Mutations in a nanobody designed against a bleomycin resistance protein

Target, a bleomycin resistance protein from Rhodobacterales: MRLGRATPILRMFDEGKAREFYVDWLQFKVQFEHRFGANMPLYLGLVRDDLELHLSEHHGDTTPGTRVRLAVDGIHAFYDDIASRRYAFLRPGAPQKQEWGEWDLTLTDPFGNKLTFYENMQ

Starting nanobody: QVQLVESGGGSVQAGGSLRLSCAASGNTLSNYNLGWFRQAPGKEREGVAALFTRIGRTYYADSVKGRFTVSLDNAKNTVYLQMNSLKPEDTALYYCAAVPNNRKVEGGDPGSYDYWGQGTQVTVSA

This is the structural model for those sequences.
Amino acid sequence: MRLGRATPILRMFDEGKAREFYVDWLQFKVQFEHRFGANMPLYLGLVRDDLELHLSEHHGDTTPGTRVRLAVDGIHAFYDDIASRRYAFLRPGAPQKQEWGEWDLTLTDPFGNKLTFYENMQ
Amino acid sequence: QVQLVESGGGSVQAGGSLRLSCAASGNTLSNYNLGWFRQAPGKEREGVAALFTRIGRTYYADSVKGRFTVSLDNAKNTVYLQMNSLKPEDTALYYCAAVPNNRKVEGGDPGSYDYWGQGTQVTVSA
Repeated sequence: MRLGRATPILRMFDEGKAREFYVDWLQFKVQFEHRFGANMPLYLGLVRDDLELHLSEHHGDTTPGTRVRLAVDGIHAFYDDIASRRYAFLRPGAPQKQEWGEWDLTLTDPFGNKLTFYENMQ
Repeated sequence: QVQLVESGGGSVQAGGSLRLSCAASGNTLSNYNLGWFRQAPGKEREGVAALFTRIGRTYYADSVKGRFTVSLDNAKNTVYLQMNSLKPEDTALYYCAAVPNNRKVEGGDPGSYDYWGQGTQVTVSA
């Protein structure tokens, strides 16, 4: 038996803002999406490389403003990639070297969720 | 390509229970989002329940919440609608429907679904 990767569910309040941040800027692909009716809560499944995240408008699926830590192989290349594209509401700073032995970069999405991308120093 | 065949319909008195089955062939239902729909005479087809199989999420129309339960048996490749506490207004022709689970889906909208069964009649007498 071996436990695997987590799939975080993050709070979403606006489909358009979510797509601008996660799809247009961060280049996640929509793997699936569903809702019951046109005016009912949306659920999005997003993937980039091996990373899967879900976004939910459903009450009770998650709480807003949480932080997730997301492992990256090549965090400086990741920074260069996202810095090469324009996002109207945020310009990311370069990865920061931390005293505990990691490089990290935190992005805050339109809903207050914090994505901390990190790479351990070896 | 998936083919769907409903069964389990019939007549029952108010307060009774029925379980509808929708057996599939040609593909595995776990690759599809699944819906149950019904149409009463003179009314439009309405979504009753949906099962989004990527995360196992279920939705129910308000009129059936707490009384109906949708489930999937992967081994039998069959989706079920357990209907309890039946009322005369539940009388309708019931359909199962499927659409690949990598699509945009409104689970209660018949237009979201690609594949349909023939329907099975449920009649609830007072």

The site comprises target strand residues Q31 to R35, Y43 and H54, and loop residues F36, G37, A38 and H58. The nanobody's CDR3 runs alongside E33 to F36, pairing backbone to backbone, while CDR2 supplies side-chain contacts. Numbering is sequential along each chain rather than by an antibody scheme. All structures and outcomes are computed, and none has been tested experimentally.

1. The R54->M candidate is predicted to bind on par with the starting design, which is retained. In CDR2, R54 hydrogen-bonds to target Q31 and lies against Q31 and F32. Methionine keeps only the F32 contact, suggesting that the polar link is dispensable.

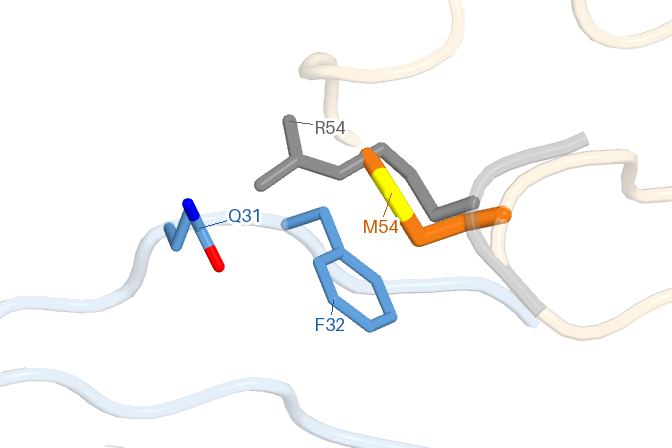
R54->M beside target Q31 and F32, with the old side chain gray, the new one orange and target residues blue. Here and below, any dashes link polar atoms that lie close in one sampled model; the description keeps to bonds found in a majority of the models.

2. With K104->F, V105->A, E106->R and G108->P in CDR3, the predicted interaction is greatly weakened. The original residues line target E33 to A38, but the candidate cannot be placed reliably. Proline lacks a backbone amide hydrogen and could disrupt pairing with target F36, although no mutation is isolated here.

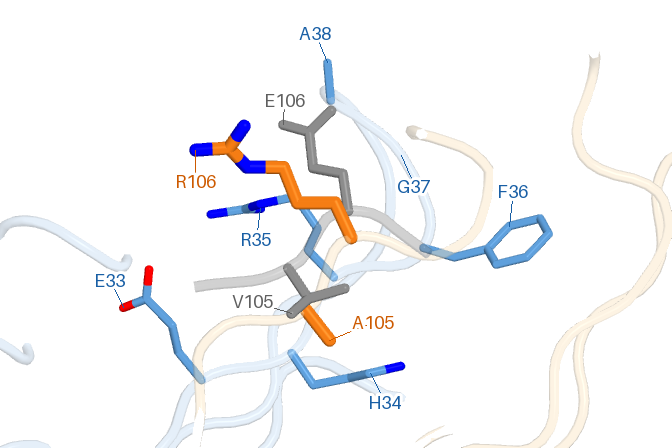
V105->A and E106->R along target E33 to A38.

3. For F52->Y, predicted affinity is similar to that of the best design so far, which stays unchanged. This CDR2 ring rests against target H34 and R35. Tyrosine keeps the H34 contact and exchanges the R35 packing for hydrogen bonds to the R35 and F36 backbone. These may merely repay the cost of removing water from the hydroxyl.

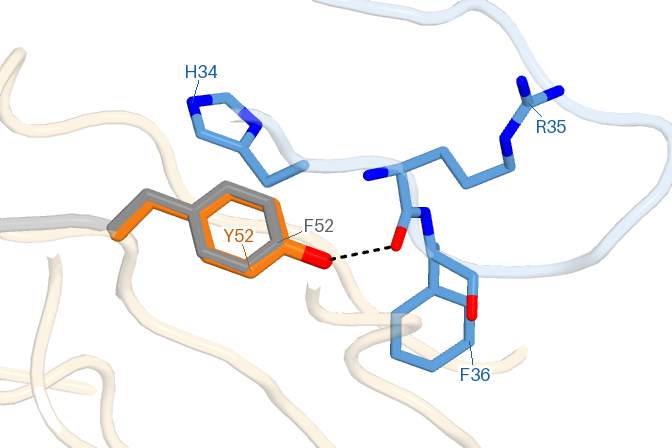
F52->Y with target H34, R35 and F36.

4. The combination of F52->W, R54->W, K104->V and E106->K likely loses on binding by a wide margin. The replaced residues touch target Q31 to R35 and A38, and no dependable binding arrangement emerges without them. Two tryptophans may crowd CDR2, or the new lysine may repel target R35, but the causes cannot be separated.

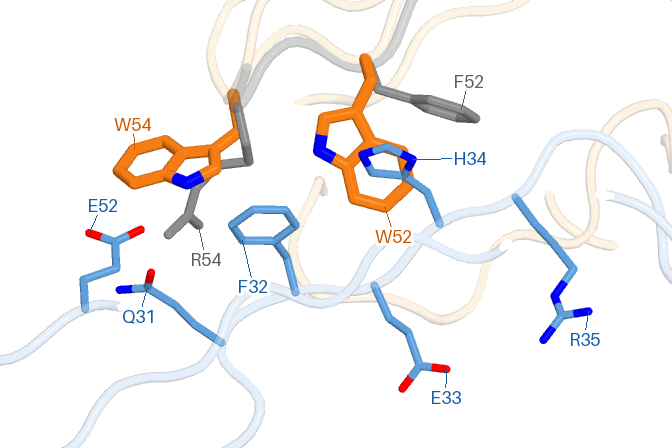
F52->W and R54->W, overlaid on the earlier design's pose, near target Q31 to R35 and E52.

5. The G108->S candidate is predicted to perform better against the target and becomes the best design so far. Glycine offers only a backbone hydrogen bond to target F36. Serine retains it, nestles against F36 and adds a side-chain hydrogen bond to that residue's backbone. A small side chain appears to fill space that glycine leaves empty.

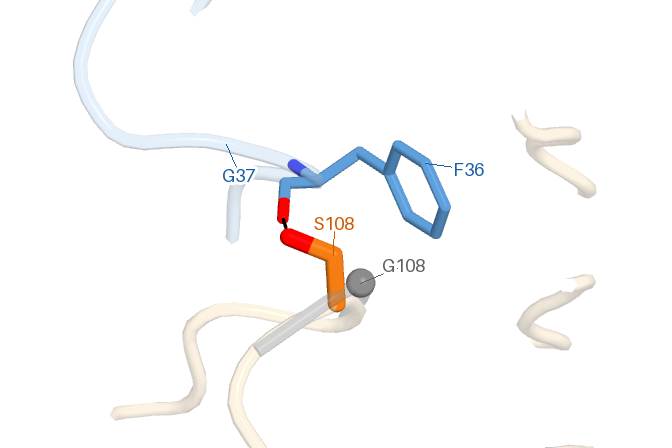
G108->S next to target F36 and G37.

6. With A50->L, R57->K, E106->T and G107->M, the modelled interaction is much weaker. L50 still touches target F36, K57 keeps the salt bridge to target D61, and T106 trades target A38 for R35. M107 presses against target H34 and F36 but loses glycine's backbone bond to F36, and binder Y59 loses its hydrogen bond to target H58. Crowding around F36 is plausible, though unproven for any one mutation.

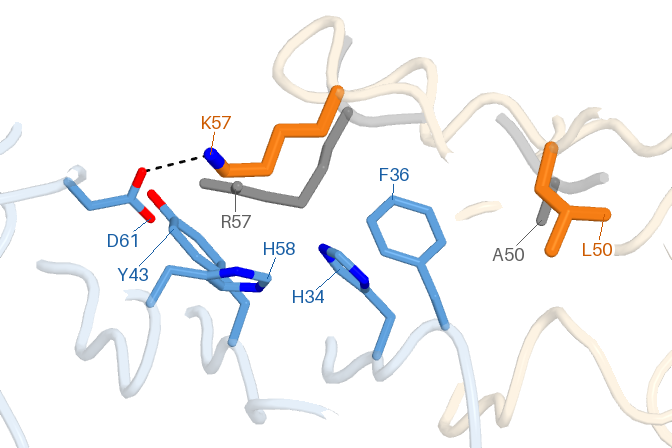
R57->K and A50->L among target H34, F36, Y43, H58 and D61.

7. For G107->I alone, predicted affinity is far lower. Isoleucine preserves the backbone bonds to target R35 and F36 and adds side-chain contact with F36, while binder K104 comes near the like-charged target R19. These changes hardly explain so large a loss. The position may require glycine's small size or backbone freedom.

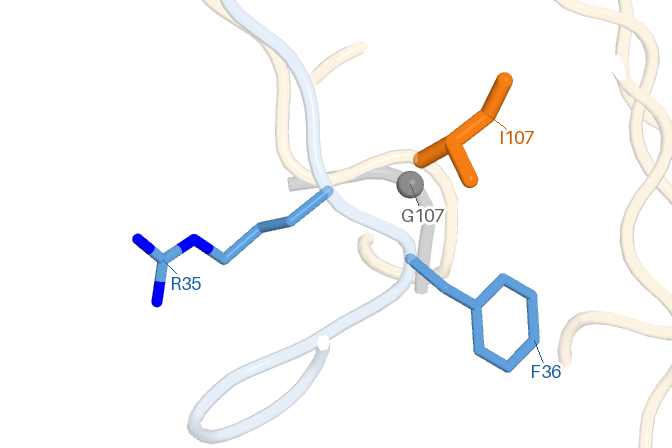
G107->I against target R35 and F36.

8. S108->D likely ties on binding, and serine is kept. Aspartate maintains the backbone pairing and packing with target F36 but lacks serine's additional hydrogen bond, and binder E106 loses contact with target G37. Serine's hydroxyl therefore seems inessential.

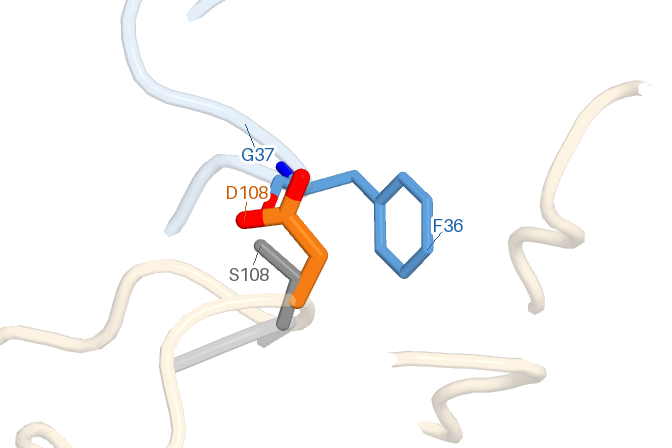
S108->D beside target F36 and G37.

9. The candidate carrying R103->K, K104->P, G107->A and S108->M is predicted to perform far worse than the best design so far. Position 103 still only grazes target E33, and P104 still rests against it. A107 adds contact with target F36, whereas M108 loses serine's hydrogen bonds to it. Binder A50 and F52 also lose contacts with target F36 and R35, respectively. The result fits a need for glycine at 107, but the other mutations may contribute.

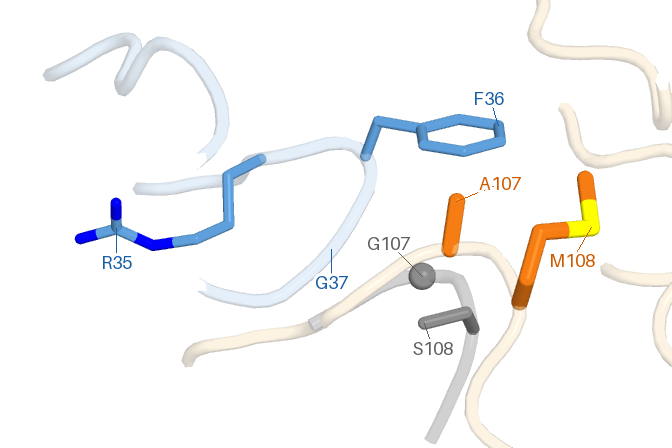
G107->A and S108->M with target R35, F36 and G37.

10. With S108->V, the predicted interaction is preserved, and serine again stays. Valine cannot form a side-chain hydrogen bond, yet keeps the backbone bond and close contact with target F36. Compact shape appears to matter more here than polarity.

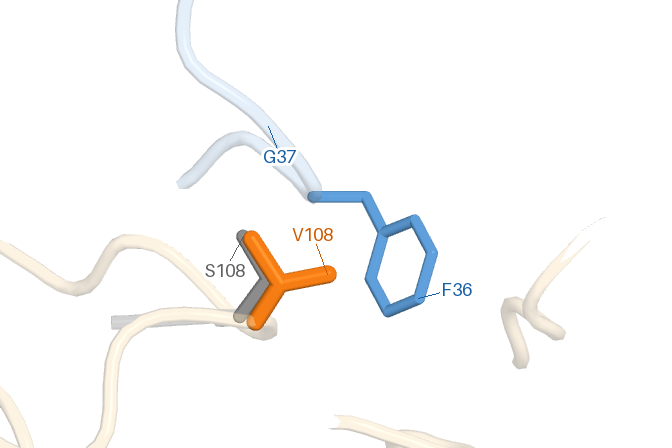
S108->V near target F36 and G37.

11. For V105->W, computed affinity is lower. Like valine, tryptophan pairs with the backbone of target E33 and R35 and leans on H34, but its neighbors rearrange. Binder F52 shifts from target R35 toward F32 and Y43, binder R54 loses its bond to target Q31, and binder I55 leaves H34. The large ring probably displaces CDR2, at a cost that a new salt bridge from binder K104 to E33 does not offset.

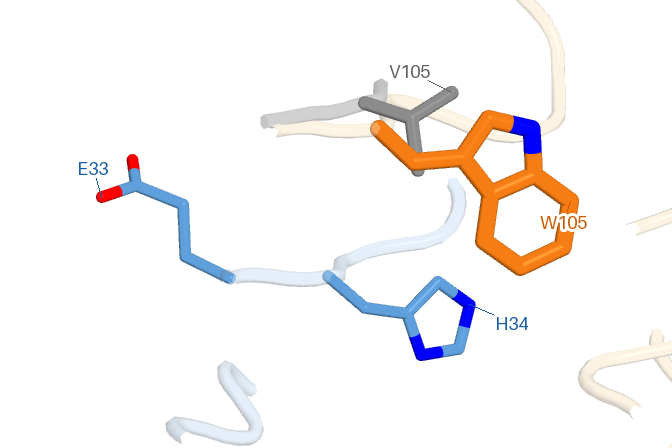
V105->W with target E33 and H34.

12. Against the best design so far, S108->M likely loses on binding. Methionine keeps the backbone bond and packing with target F36 and lacks serine's side-chain bond. Since valine and aspartate lack it too without a clear penalty, methionine's length and flexibility are the likelier cause.

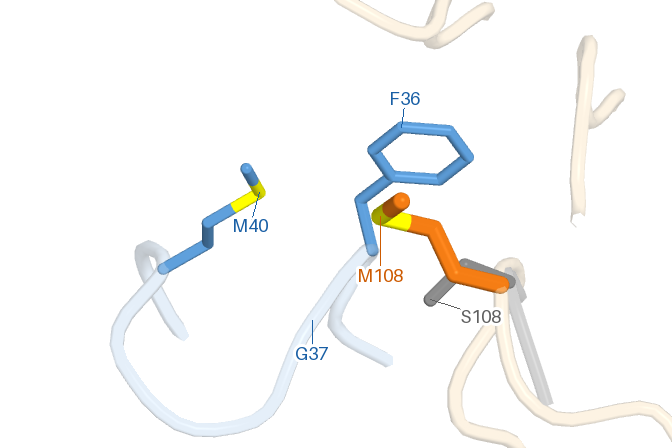
S108->M beside target F36, G37 and M40.

13. The candidate with F52->L, Y59->F, R103->H and E106->Y is predicted to perform on par with the best design so far and is not carried forward. L52 keeps target H34 and exchanges R35 for F32 and Y43. F59 gains H34 contact but loses the hydrogen bond to target H58. H103 pairs with the backbone of target E33, Y106 trades target G37 for R35, and binder I55 leaves H34. Gains and losses may cancel.

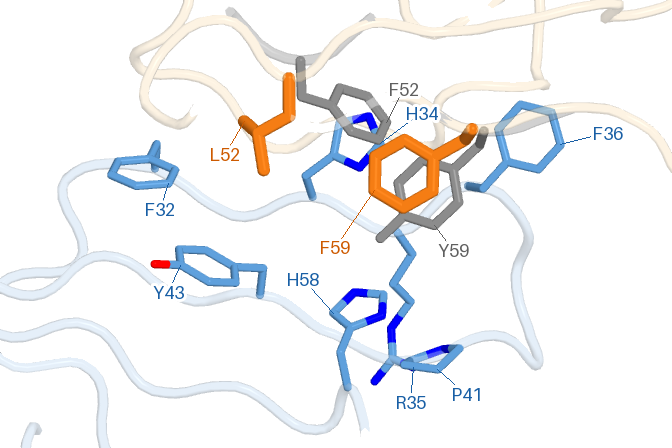
Y59->F and F52->L among target F32, H34, R35, F36, P41, Y43 and H58.

14. With E106->I, the predicted interaction is strengthened, and the mutation joins S108 in the best design so far. Glutamate touches target G37 and A38 without forming a salt bridge. Isoleucine covers both and also reaches R35, although binder V105 loses its backbone bond to target E33. A branched nonpolar side chain may suit this loop surface because it is cheaper to shield from water than a charge.

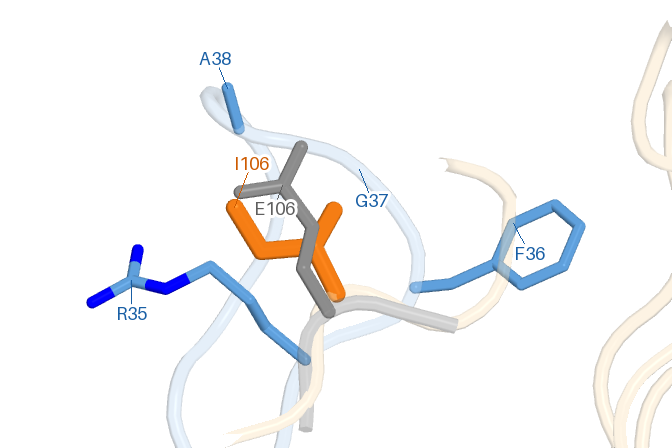
E106->I over target R35 to A38.

15. For F52->I, R57->E, V99->A and V105->L together, predicted affinity is higher, and all four are kept. I52 retains target H34 but not R35, E57 gives up the salt bridge to target D61, and position 99 remains without stable target contact. L105 stays against H34 and restores the backbone bond to target E33, with which binder R103 now also pairs. Binder Y59 gains H34 contact as I55 loses it, and I106 keeps only target G37. Longer backbone pairing may help, but no single mutation can be credited.

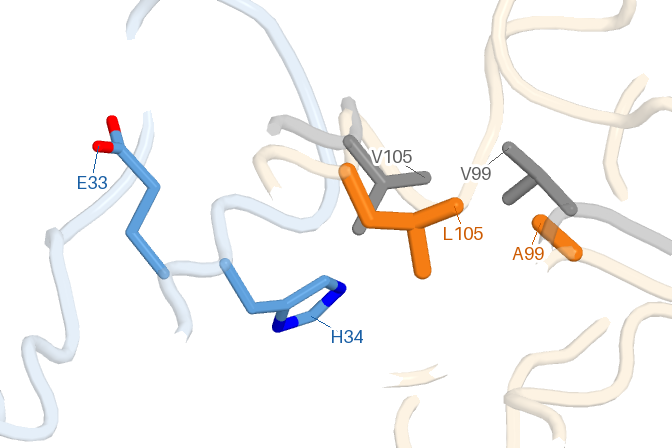
V105->L and V99->A, shown with target E33 and H34.

The best design overall carries F52->I, R57->E, V99->A, V105->L, E106->I and G108->S. It has a confidently modelled interface and is predicted to bind far better than the starting nanobody.

Final nanobody: QVQLVESGGGSVQAGGSLRLSCAASGNTLSNYNLGWFRQAPGKEREGVAALITRIGETYYADSVKGRFTVSLDNAKNTVYLQMNSLKPEDTALYYCAAAPNNRKLIGSDPGSYDYWGQGTQVTVSA

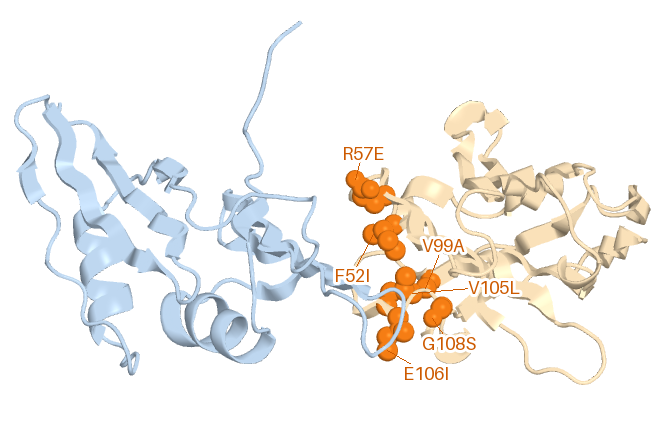
The final complex, with the target pale blue, the binder pale orange and side chains that differ from the start as orange spheres.

The predictions favor a binder whose CDR3 pairs with the backbone of target E33, R35 and F36 through positions 103, 105, 107 and 108. They favor glycine at 107, a compact side chain such as serine, valine or aspartate at 108, isoleucine over glutamate at 106, and a medium aliphatic residue at 105 against target H34. In CDR2, binder A50, I52, I55 and Y59 form a largely nonpolar surface over target F32, H34, F36, Y43 and H58. Position 52 appears to accept aromatic or aliphatic residues of moderate size, and the polar links from binder R54 and R57 seem optional. The changes to avoid are replacing G107, tryptophan at 105 and methionine at 108, all of which add bulk where the two backbones meet.